The surface covered by this nanobody (VHH) lay across a helical stretch, strands and loops of a DUF2190 family protein, possibly one domain of a larger chain. It mixed aromatic and aliphatic side chains with exposed backbone. All structures here were modelled, so every effect on binding is a prediction rather than a measurement.

Target: MATITSTTLQGAGGRVVTRTTLTTSDTFTYNQNKGAILILDNVTAGALTVVIDGAGGSTVPVTGIGNVDVTAGYSTGSIAAGACVAIPLDSVFQYLQGVIAVTGGTGIKATLVEY

Starting nanobody: QVQLQESGGGLVQAGGSLTLSCAVSGLTSSTYAVGWFRQAPGKEREFVAAILWSGGNTYYTDSVKGRFTISRDNAKNTVFLQMNSLKPEDTAVYYCAARRFYNLQDIGLDDSYNYWGQGTQVTVSS

In silico complex, binder last:
Amino acid sequence: MATITSTTLQGAGGRVVTRTTLTTSDTFTYNQNKGAILILDNVTAGALTVVIDGAGGSTVPVTGIGNVDVTAGYSTGSIAAGACVAIPLDSVFQYLQGVIAVTGGTGIKATLVEY
Amino acid sequence: QVQLQESGGGLVQAGGSLTLSCAVSGLTSSTYAVGWFRQAPGKEREFVAAILWSGGNTYYTDSVKGRFTISRDNAKNTVFLQMNSLKPEDTAVYYCAARRFYNLQDIGLDDSYNYWGQGTQVTVSS
């Protein structure tokens, strides 16, 4: 279990980012007042599906729908071997309450950026 | 250009089942969401269900939870709406719709969808 640490992009210049090799279950913290992108680079030999799930409540009201069950977490779908996906976290922030667990991605290189 | 074509509508008795299909073409990324909306005569168009193209997460309006299932066939670029335990209140024109950059905060709002099918009629007789 590792913590996926963020790299702050606000301000001038480039930054060296931290690439975290995922294990069975890894965590990060989401600050709803910032933009954040999670980048998942599948450097493994096979397709993997990653689930991102916060520890917070089981339902969240969403306009136009009603109560959305977030218990199962947000799934990336299949990330093919060699593919790299970027997830704008504010588009799925309803899943991101409390400590966020990242599962299913053993061997994937994760980069978290905040801006 | 994204294009959507619904099929599978028809007449069904109350308590029956029907599967709607939406053939989707022109998707250029996994950032799309695809949804079903319905409009009964004299009523505003309302959200039924949506599926995220990337992860397959699904969302349903409360009145159809437990009865309707949205799914997709990745190989055929087709989205399905399985409708079980149909009621006369489910009678409507059903529209398939897509949006390019989903945001869960507004995924149930019809004005957030950029691409629309032509609709398929579902009639549930009592």

Residues are numbered sequentially along each chain, not by an antibody scheme. Each trial made swaps in the parent, the best design up to that point.

L109N made predicted binding weaker. The binder's Leu109, in CDR3, had rested against target Thr63. Asparagine is similar in size but polar, and may have suited that contact less well. The variant could not be placed reliably on the target.

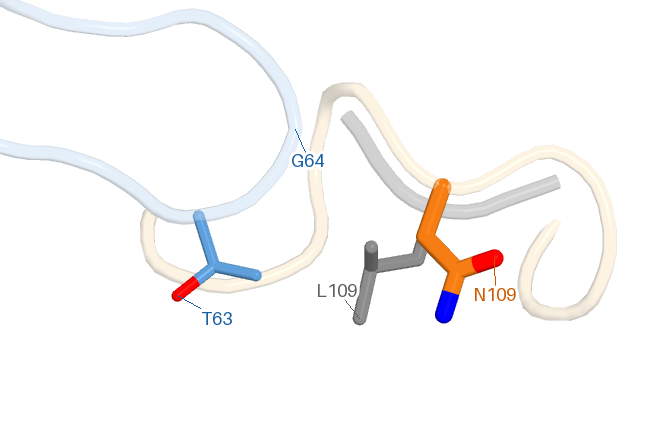
L109N near target Thr63 and Gly64, with the old side chain gray, the new one orange and target residues blue. Here and below, any dashes link polar atoms that lie close in one sampled model; a bond that most other predictions lack is treated as absent in the text.

Introduced together, S54F and Q105L were a predicted setback for binding. The binder's Ser54, in CDR2, had grazed target Tyr74, Thr76 and Gly77, while Gln105, in CDR3, lay against target Phe93. Both swaps made polar positions hydrophobic, but the resulting complex was too uncertain to separate their effects.

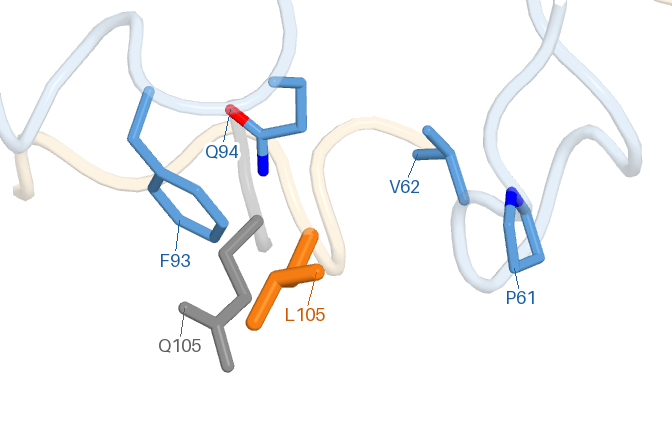
Q105L near target Val62, Phe93 and Gln94.

For the binder carrying Y102D, the modelled association was disfavored relative to the parent. Tyr102 in CDR3 had both leaned on and hydrogen-bonded to target Tyr74. No dependable placement emerged, but a short, charged aspartate would probably be a poor substitute for a ring there.

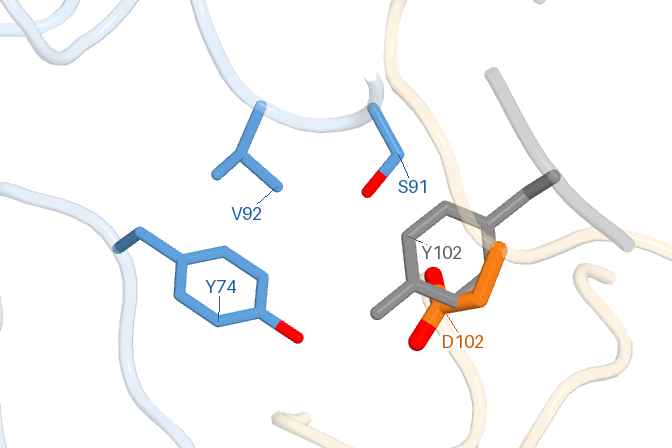
Y102D near target Tyr74, Ser91 and Val92.

With S54N and L104G, predicted binding weakened. The binder's Ser54 had been peripheral, whereas Leu104 in CDR3 sat against target Gln94 and Tyr95 and made a backbone-to-backbone hydrogen bond with target Ser91. Glycine removes that side chain and loosens the loop, a plausible cause, although the swaps were not separated and the binding geometry was unresolved.

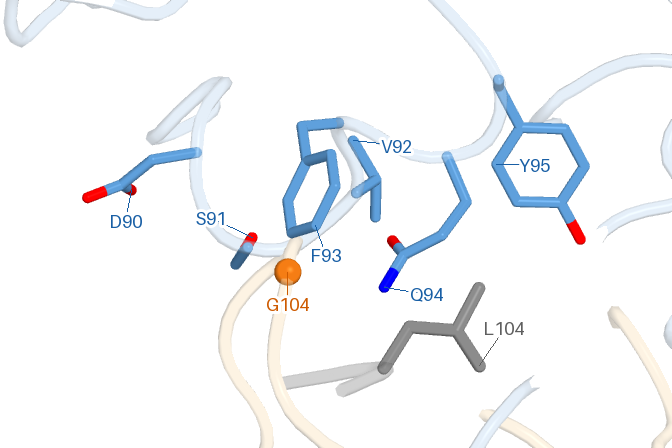
L104G, overlaid on the parent's pose, beside target Ser91, Gln94 and Tyr95.

What G55V with G108P did to computed binding was reduce it. The binder's Gly55, in CDR2, had skirted target Ser75 to Gly77, and Gly108, in CDR3, target Thr63 to Ile65. Valine and proline add bulk and restrict the backbone, so either might have distorted its loop. The model left the new contacts uncertain.

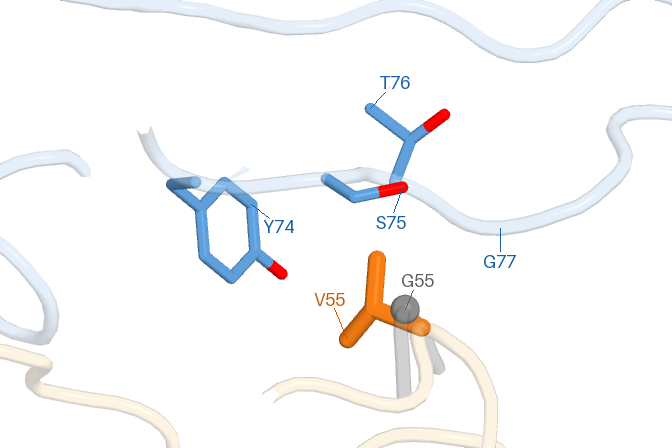
G55V, overlaid on the parent's pose, beside target Ser75, Thr76 and Gly77.

The binder with N57S was predicted to underperform the parent. Asn57 in CDR2 had rested on target Tyr74 and hydrogen-bonded to target Tyr95 and the backbone of Gly73 and Ser75. Serine may have been too short to span these partners, though no trustworthy complex was available to check.

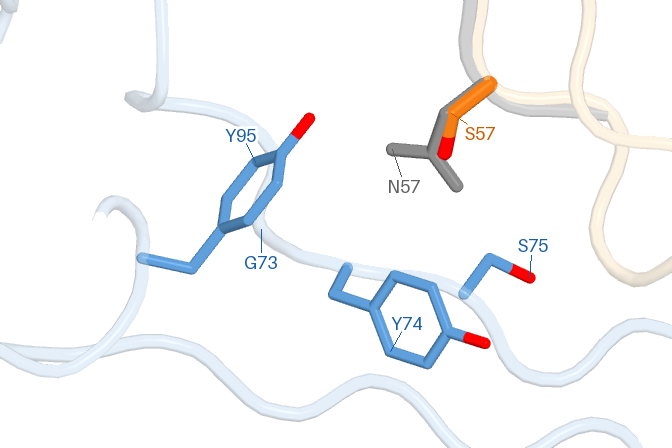
N57S, overlaid on the parent's pose, beside target Gly73, Tyr74, Ser75 and Tyr95.

I107V made predicted binding stronger. This CDR3 position met target Ile65 both before and after losing a methyl group. Elsewhere, the binder's Tyr59 reached Ile65 and its framework Asp62 bonded to the backbone of target Asn67, while its Asn57 lost hydrogen bonds to target Gly73 and Tyr95. The smaller side chain perhaps let the binder settle differently. This variant became the parent.

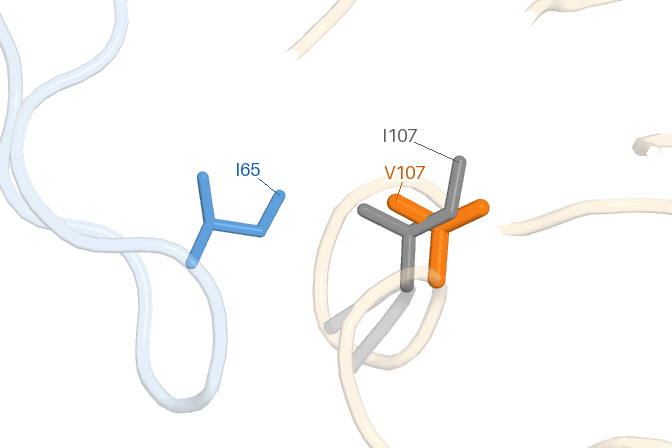
I107V beside target Ile65.

Introduced into this parent, N57H was a predicted improvement for binding. The binder's Asn57 had lain against target Tyr74. Histidine kept that contact, extended it to target Ser75 and hydrogen-bonded to the Ser75 backbone. A flat ring with polar nitrogens seemed to suit a spot offering both an aromatic neighbor and open backbone. The swap was carried forward.

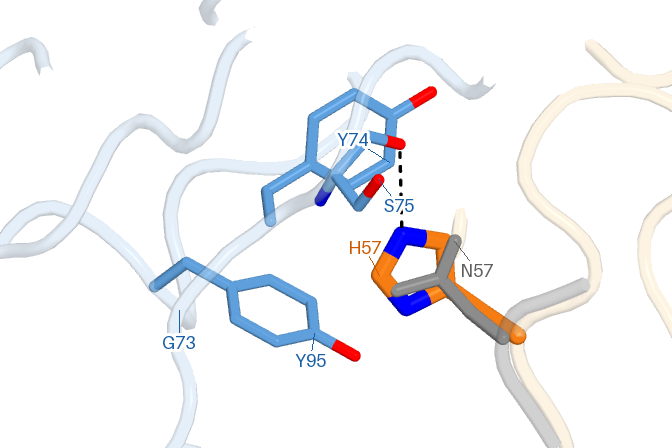
N57H beside target Tyr74 and Ser75.

For the binder carrying S54G and V107F, the modelled association was strongly disfavored relative to the parent. Its Ser54 had only brushed target Thr76, while Val107 sat against target Ile65. Crowding by phenylalanine would fit the earlier gain from shrinking position 107, but a more flexible CDR2 could also have contributed. The variant had no well-defined position on the target.

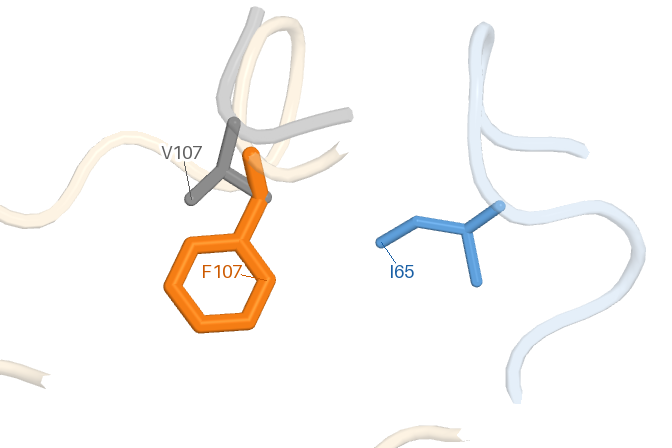
V107F beside target Ile65.

With S54F and Y102F, predicted binding improved. Where the binder's Ser54 had hardly reached target Thr76, phenylalanine nestled among target Tyr74, Thr76, Val85 and Ile87. The binder's Tyr102, by then only grazing target Ser91, became a phenylalanine against target Val92. In the framework, Thr61 gained a hydrogen bond to the target's Ile65 backbone and Asp62 another to target Asn67, while the binder's Tyr59 left Ile65. Both rings plausibly helped by covering nonpolar surface, but neither could be credited alone. Both were kept in the new parent.

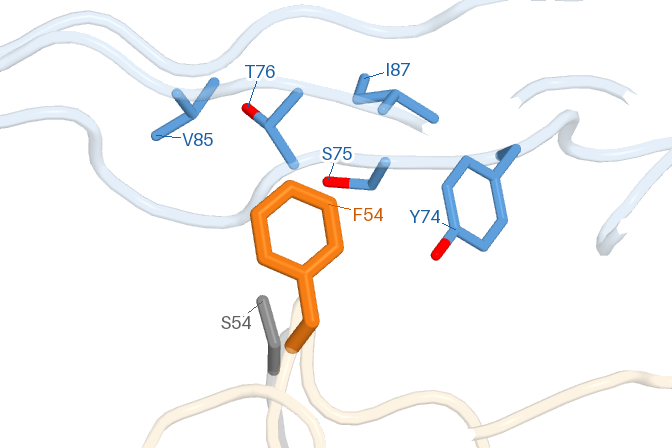
S54F among target Tyr74, Thr76, Val85 and Ile87.

What Q105L alone did to computed binding was reduce it sharply. Leucine lay against target Phe93 just as the binder's glutamine had, and the binder's Asp62 lost a hydrogen bond to target Asn67. These small changes did not explain so large a drop. The result did suggest that Q105L had been a liability in its earlier pairing with S54F.

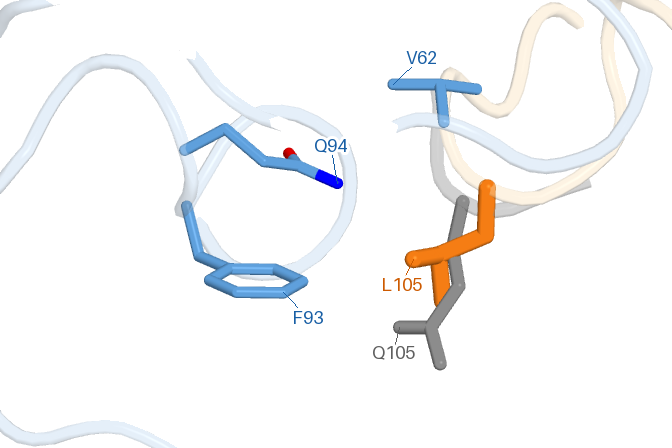
Q105L beside target Val62, Phe93 and Gln94.

The binder with Y59V was predicted to underperform the parent by a wide margin. Tyr59 in CDR2 had contacted target Val68 and hydrogen-bonded to target Tyr95. Valine did neither and met target Ile65 instead. The binder's His57 picked up Tyr95, while its Phe54 came away from target Tyr74, Thr76 and Ile87, suggesting that the tyrosine had helped position the whole loop.

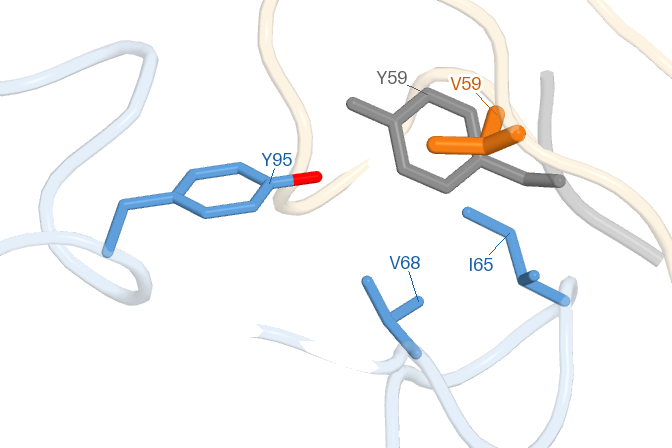
Y59V near target Ile65, Val68 and Tyr95.

L52S with L104Y made predicted binding much weaker. The binder's Leu52, in CDR2, had only lightly touched target Tyr74, whereas Leu104 still bonded to the target's Ser91 backbone and sat against Gln94 and Tyr95. Tyrosine may have been too bulky there, or serine may have left CDR2 less well supported. The modelled complex was too unreliable to tell.

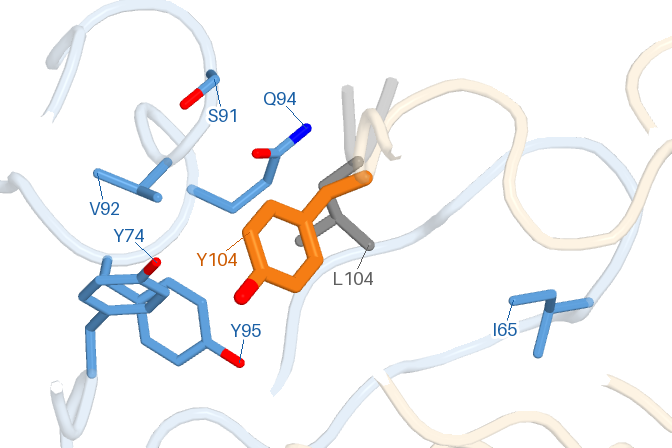
L104Y near target Ser91, Gln94 and Tyr95.

Introduced into the same parent, Y59L was a large predicted setback for binding. Leucine preserved the contact with target Val68 but could not hydrogen-bond to target Tyr95. The binder's His57 again took up Tyr95, this time losing its bond to the target's Ser75 backbone, and its Phe54 left target Tyr74 and Ile87. As with valine, hydrophobic contact apparently could not replace tyrosine's reach and hydroxyl.

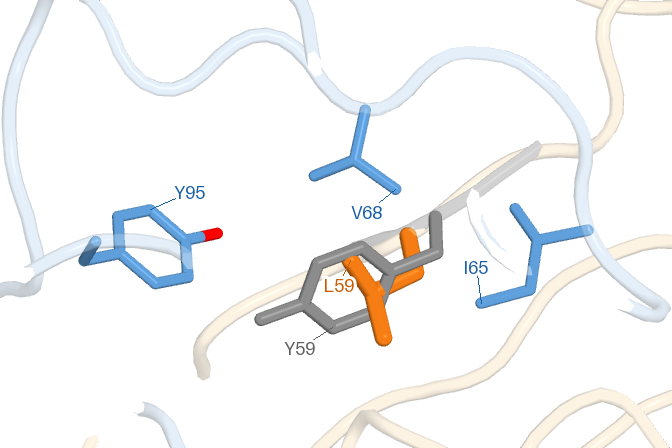
Y59L near target Ile65, Val68 and Tyr95.

For the binder carrying G55M, the modelled association was disfavored relative to the parent. Its Gly55 had skimmed target Ser75 to Gly77. Methionine made firmer contact with target Thr76, but the binder's neighboring Phe54 lost Tyr74, Thr76 and Ile87 on the target. A side chain at 55 seemed to cost more than it added, consistent with the earlier variant containing G55V.

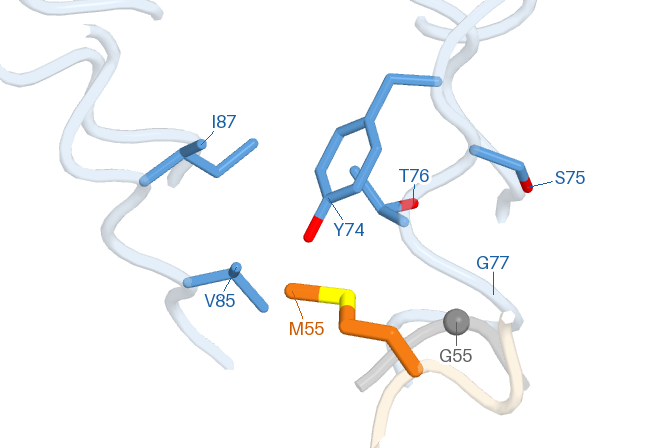
G55M beside target Ser75, Thr76 and Gly77.

The best design overall carried S54F, N57H, Y102F and I107V. It was predicted to bind far better than the starting nanobody, and its interface was modelled with confidence.

Final nanobody: QVQLQESGGGLVQAGGSLTLSCAVSGLTSSTYAVGWFRQAPGKEREFVAAILWFGGHTYYTDSVKGRFTISRDNAKNTVFLQMNSLKPEDTAVYYCAARRFFNLQDVGLDDSYNYWGQGTQVTVSS

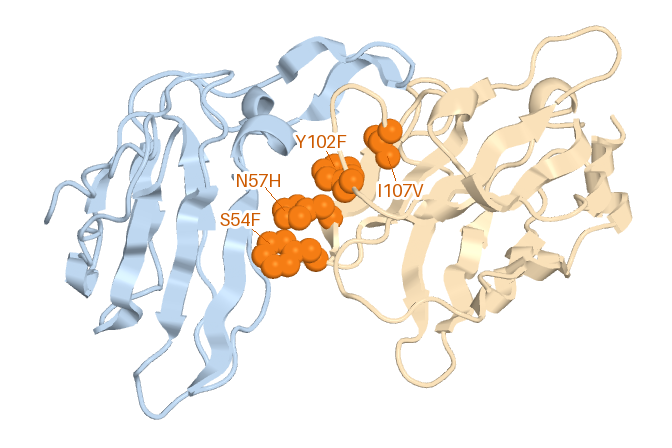
The final complex, with the target pale blue, the binder pale orange and side chains that differ from the start as orange spheres.

In CDR2, the predictions favored histidine at 57 against target Tyr74 and Ser75, and tyrosine at 59 bridging target Val68 and Tyr95. They also favored, as a pair, phenylalanine at binder position 54, by target Val85 and Ile87, and at 102, by target Val92. In CDR3, they preferred a small aliphatic residue at 107 against target Ile65, glutamine at 105 by target Phe93, and leucine at 109 by target Thr63. Leu104 appeared to anchor the binder on the target's helix, though it was only ever swapped alongside another residue. The framework's Phe47, Thr61, Asp62 and Lys65 engaged target Ile65 and Asn67 but went untested.

On the binder, the predictions argued against aliphatic replacements at 59, leucine at 105, serine at 57, aspartate at 102, asparagine at 109 and added bulk at 55. On the weaker evidence of paired swaps, they also disfavored a ring at 107 and either glycine or tyrosine at 104.